Client: An arginine on the target, a STAS domain-containing protein from the Rhizobium/Agrobacterium group, faces an acidic cluster on my 87-residue minibinder.

Target: MDTPKQYYESINLPDVLSIRSASELYSKFIDEFDSNDTIVVSISESAEADLSFIQLIESARRQAKADGKTFKLSMPARGSVLKVLERAGFIESFDQEDENFWLHKEVKL

Starting binder: SSEEELKEIDEEAEEEIADLVEELLEKLFEDDDEAEKLLRKILEVVKKSKLKDFLKDQLMQLVADFARINPRFEDVADEIIEKLEEQ

How do they meet?

Consultant: That is Arg20, which forms salt bridges with Glu15, Asp19 and Glu22 on binder helix 1. Helices 1 and 3 both cover the target's Ile19 and Leu51. These structures and all outcomes are computed, not measured, so real binding may differ. Each design is compared with the best so far, the baseline.

Client: Is E15Q/F29S going to bind worse?

Consultant: Yes, it is predicted to. On helix 1, Glu15 pairs with target Arg20 and Phe29 rests against target Arg87. Losing the charge or the ring could explain it, but the variant cannot be placed reliably.

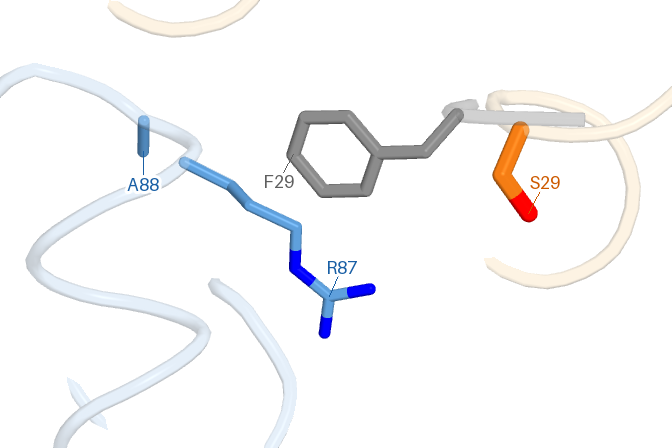
F29S beside target Arg87 and Ala88, with the old side chain gray, the new one orange and target residues blue. Only one of the repeated predictions is pictured each time, with dashes for its possible hydrogen bonds; the discussion ignores those that don't recur across predictions.

Client: Would F29M/I69Y be a gain or a loss?

Consultant: A large predicted loss. Phe29 and helix 3's Ile69 cover target Arg87 and Ala88, respectively. Tyrosine may be too bulky beside Ala88, though the new arrangement is uncertain and either mutation could be responsible.

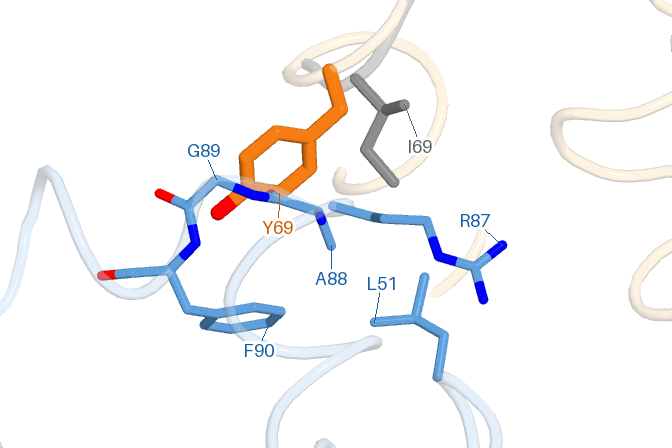
I69Y laid onto the baseline pose, near target Leu51, Ala88 and Phe90.

Client: Would Q58S/L62H be worth keeping?

Consultant: No, predicted binding declines sharply. On helix 3, Gln58 touches target Ile19, while Leu62 fits against target Leu51, Ser52 and Gln55. No dependable complex emerges; a short serine and a polar histidine probably cover this partly hydrophobic surface poorly.

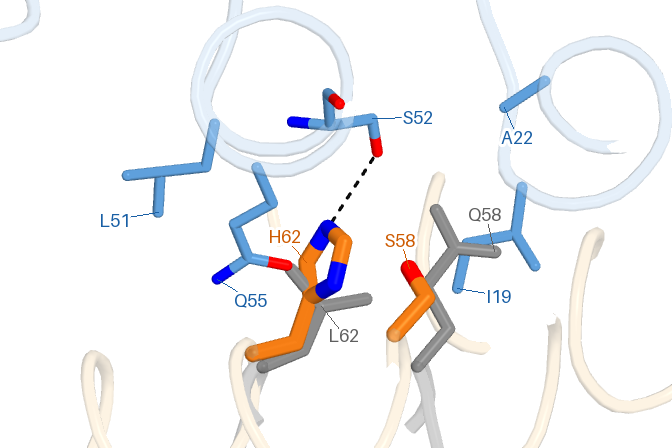
Q58S/L62H with target Ile19, Leu51, Ser52 and Gln55.

Client: Would E22R/D65S bind better or worse than the baseline?

Consultant: Far worse, by prediction. Binder Glu22 engages target Ser18 and Arg20, and Asp65 lies against target Leu51 while hydrogen-bonding to Gln55. The new contacts are unresolved, but arginine could repel Arg20, and serine may not reach Gln55.

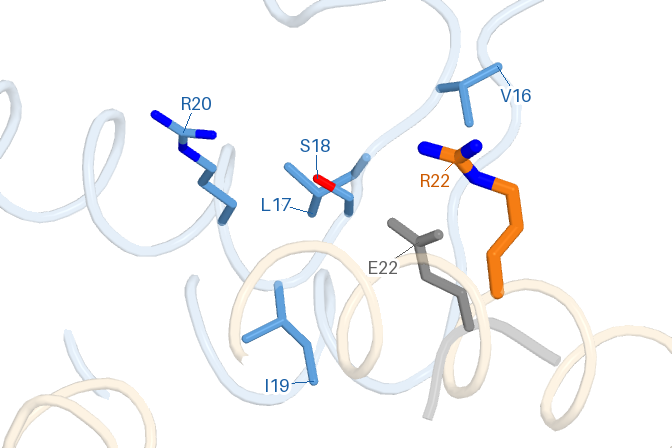
E22R near target Ser18, Ile19 and Arg20.

Client: What is your verdict on F54V/L55Q?

Consultant: Unfavourable; modelled binding goes down. On helix 3, Phe54 spans target Ala22, Ser23 and Tyr26, and Leu55 meets target Ile19. Shrinking one and making the other polar plausibly reduces hydrophobic burial, although the variant's position is unclear.

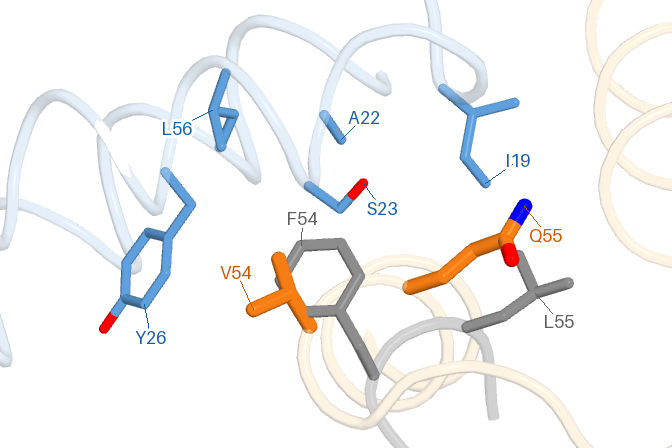
F54V/L55Q with target Ile19, Ala22, Ser23 and Tyr26.

Client: What would you expect from L25M/Q61K?

Consultant: Stronger predicted binding, so it becomes the baseline. On helix 1, Met25 keeps leucine's contacts with target Asp50 and Leu51. On helix 3, Lys61 stays against target Gln55 but trades glutamine's hydrogen bonds to Gln55 and Arg62 for one to Ser59, despite the nearby positive charge of Arg62. Binder Phe29 also gains target Ala88. These mixed changes do not clearly explain the improvement.

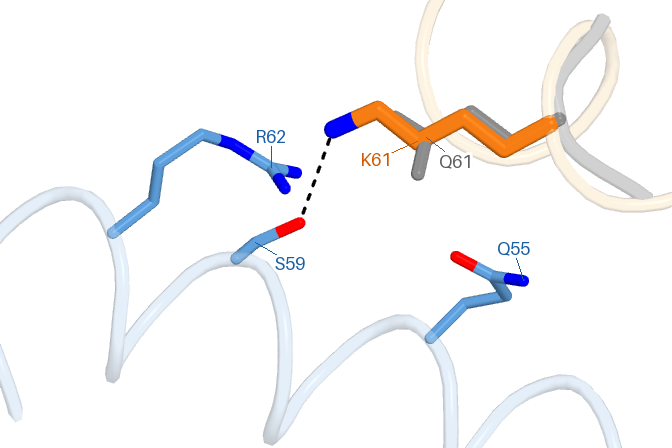
Q61K beside target Gln55, Ser59 and Arg62.

Client: Is D65E/I69A going to bind worse?

Consultant: Yes, much worse in the prediction, with no trustworthy placement. A longer side chain may spoil the fit of binder Asp65 against target Leu51 and Gln55, while alanine offers target Ala88 less surface than Ile69 does.

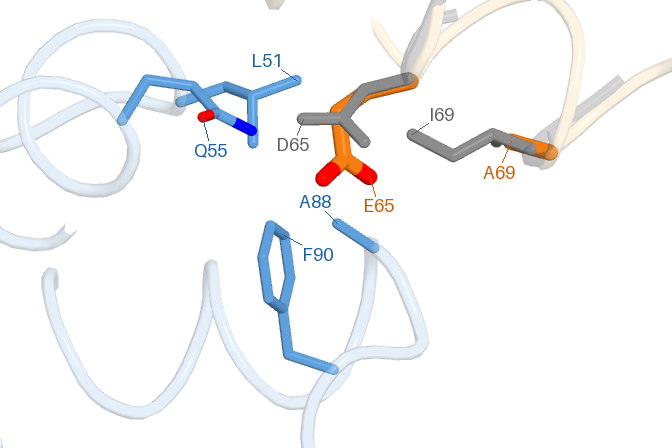
D65E/I69A laid onto the baseline pose, with target Leu51, Gln55 and Ala88.

Client: Is A18I/F29Y a gain or a loss?

Consultant: A large predicted gain, and both mutations join the baseline. On helix 1, Ala18 touches only target Arg20, whereas Ile18 also reaches Ile19, plausibly burying more hydrophobic surface. Tyr29 keeps an aromatic ring against target Arg87 but gives up Ala88. Their contributions cannot be separated here.

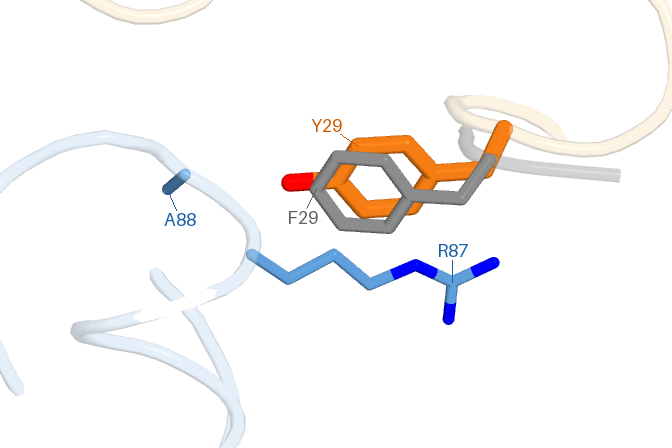
F29Y next to target Arg87 and Ala88.

Client: Would L62F/R68I be worth adopting?

Consultant: No, computed binding falls steeply. Phenylalanine may crowd the space binder Leu62 fills by target Leu51, Ser52 and Gln55. Further along helix 3, isoleucine cannot replace Arg68's side chain as a hydrogen-bond donor to the target's Ala88 backbone. Without a reliable complex, both explanations are tentative.

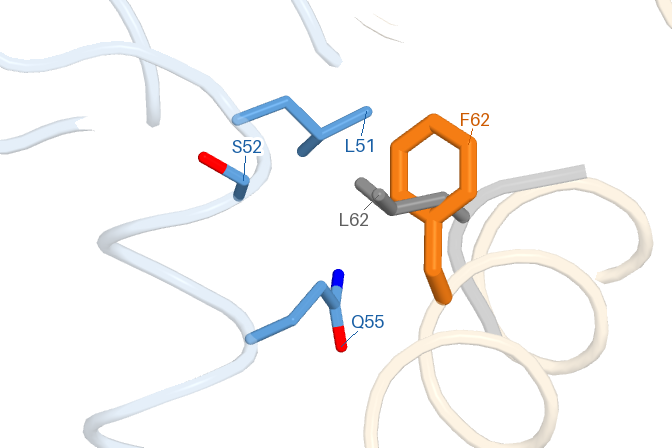
L62F among target Leu51, Ser52 and Gln55.

Client: Does Q58E/F66I bind better or worse than the baseline?

Consultant: Worse, as modelled. In this baseline, binder Gln58 lies against target Gln55 and hydrogen-bonds to Ser59 and the Leu56 backbone. Glu58 retains only the Ser59 bond. On the same helix, Ile66 just grazes target Leu51, which Phe66 covers, so looser packing at either position may contribute.

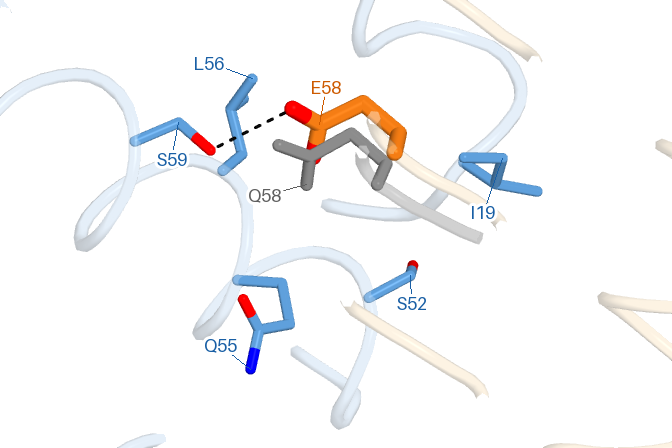
Q58E with target Gln55, Leu56 and Ser59.

Client: How would you judge D19E/F54Y?

Consultant: Very unfavourable; expected binding drops a long way. Binder Glu19 keeps Asp19's charge but loses its salt bridge to target Arg20. Tyr54 still meets target Ala22, Ser23 and Tyr26, but not Leu56, which Phe54 reaches in this baseline. Even conservative mutations can apparently upset the geometry.

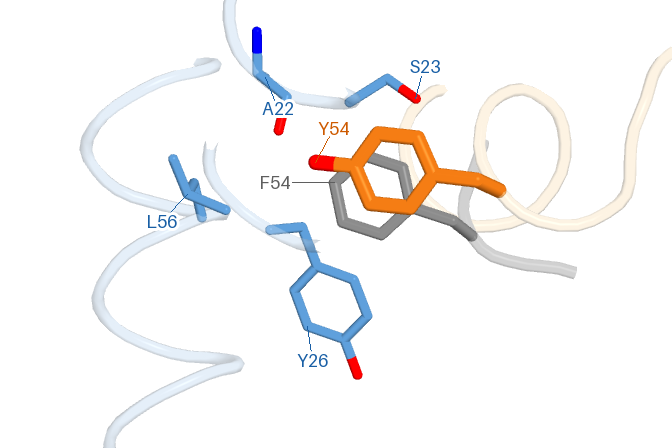
F54Y beside target Ala22, Ser23, Tyr26 and Leu56.

Client: What should Y29M/D57S do to binding?

Consultant: It is expected to weaken it. Met29 keeps tyrosine's contact with target Arg87 and adds Ala88, while Ser57 on helix 3 loses Asp57's faint touch on target Ser59. The contacts leave the decline unexplained, though a flat ring may suit Arg87 better.

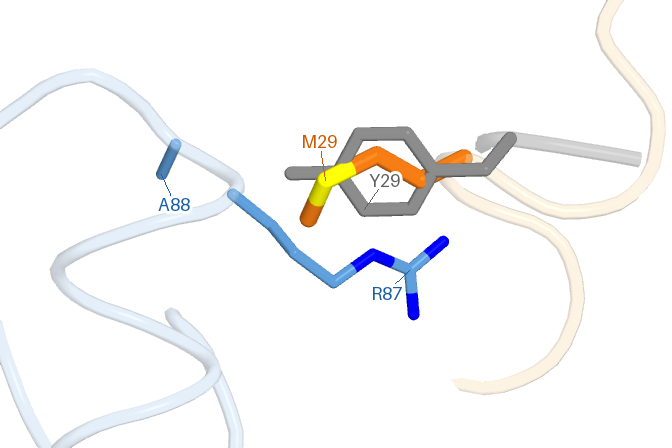
Y29M with target Arg87 and Ala88.

Client: Is M25L going to bind worse?

Consultant: No, about equally by prediction, and Met25 stays. Leucine still meets target Asp50 and Leu51, though not Ser52, and binder Ile18 loses target Ile19. Either hydrophobic side chain seems adequate. That hints that Lys61 matters in the L25M/Q61K gain, but the surrounding sequence now differs.

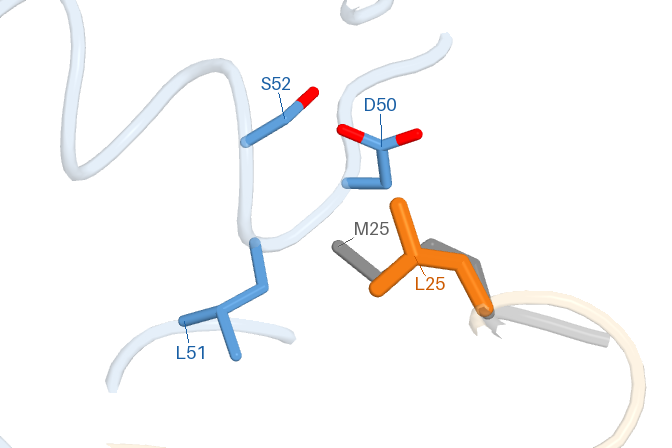
M25L near target Asp50, Leu51 and Ser52.

Client: Would E15K/F54A be a gain or a loss?

Consultant: A heavy computed loss. Lys15 gives up Glu15's salt bridge to target Arg20 and finds no stable partner. Ala54 merely brushes target Ser23, leaving the rest of Phe54's patch, and binder Gln58 loses its bond to target Ser59. Charge reversal and lost packing may both count.

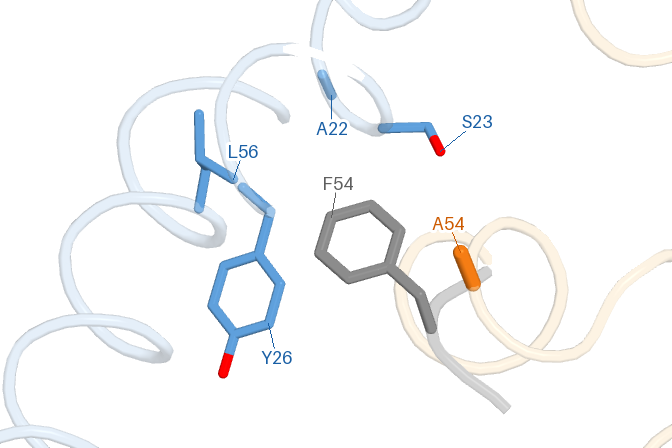
F54A facing target Ala22, Ser23, Tyr26 and Leu56.

Client: Is M25R worth keeping?

Consultant: No, predicted binding declines greatly. Arg25 forms a salt bridge with target Asp50, and binder Glu26 gains one with target Arg87, but methionine's contacts with target Leu51 and Ser52 disappear. The new charge pairs seemingly cannot repay that lost packing.

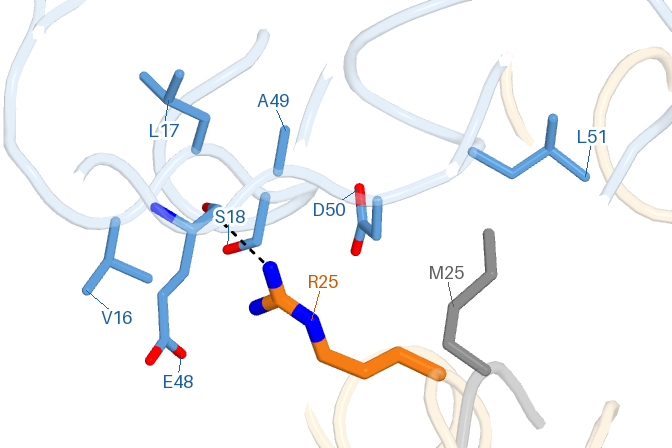
M25R with target Glu48, Asp50 and Leu51.

Client: Would D19E/V21N bind better or worse than the baseline?

Consultant: Far worse, according to the prediction. Binder Glu19 again loses the salt bridge to target Arg20. On helix 1, Asn21 keeps valine's contact with target Ile19 and adds a hydrogen bond to Ser52. Burying a polar amide may be costly, but D19E could also account for the result.

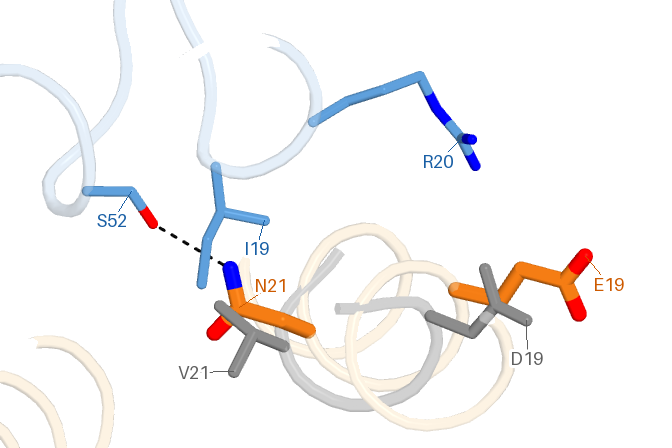
D19E/V21N beside target Ile19, Arg20 and Ser52.

Client: What verdict would you give Q58L?

Consultant: Favourable; predicted binding goes up, and it joins the baseline. Leu58 gives up glutamine's hydrogen bonds to target Leu56 and Ser59, keeps Gln55 and reaches Ile19. Covering that hydrophobic side chain appears worth more than hydrogen bonds that water can also supply.

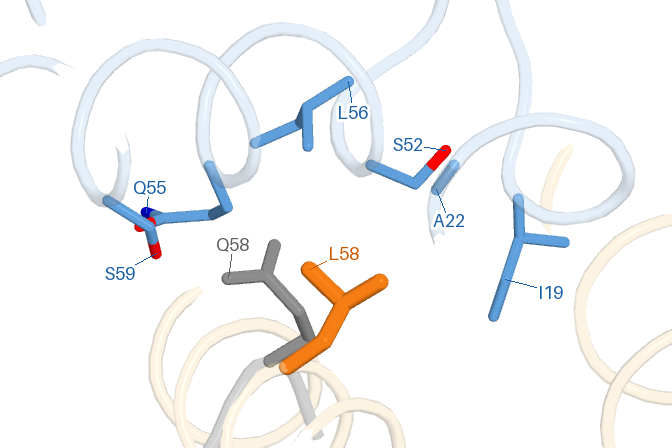
Q58L among target Ile19, Gln55, Leu56 and Ser59.

Client: Which design is best overall?

Consultant: The one carrying A18I/L25M/F29Y/Q58L/Q61K. It is predicted to bind far better than the start, with a confidently modelled interface.

Its sequence: SSEEELKEIDEEAEEEIIDLVEELMEKLYEDDDEAEKLLRKILEVVKKSKLKDFLKDLLMKLVADFARINPRFEDVADEIIEKLEEQ

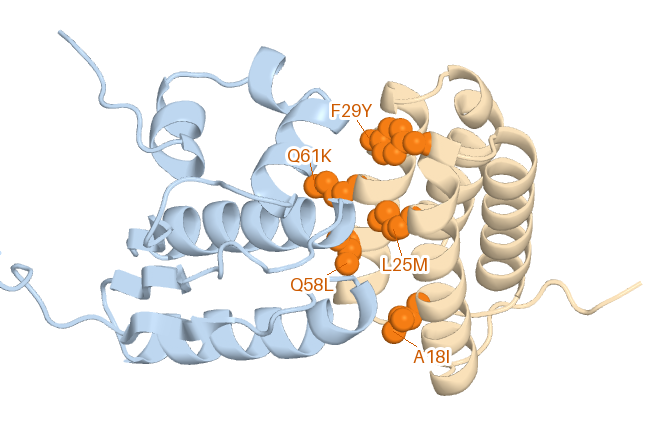
The whole final complex, with the target pale blue, the binder pale orange and side chains that differ from the start as orange spheres.

Client: So what does this target want from a binder?

Consultant: The predictions favor a hydrophobic centre. Binder Ile18, Val21, Leu55 and Leu58 surround target Ile19, while Leu62, Phe66 and methionine or leucine at position 25 cover target Leu51. On the flanks, they favor binder Phe54 across target Ala22, Ser23, Tyr26 and Leu56, an aromatic ring at position 29 against target Arg87, and Ile69 against target Ala88.

Around that centre, they favor keeping the acidic Glu15, Asp19 and Glu22 for target Arg20, Asp65 and Lys61 beside target Gln55, and Arg68 as a donor to the target's Ala88 backbone.

The clearest thing to avoid is arginine at binder position 25. Other warnings come from paired mutations and are less certain: positive charges facing target Arg20, lengthening binder Asp19 or Asp65, shrinking Phe54, and putting rings in place of Leu62 or Ile69. In these predictions, an extra salt bridge or hydrogen bond is a poor trade for hydrophobic cover of the target's Ile19 and Leu51.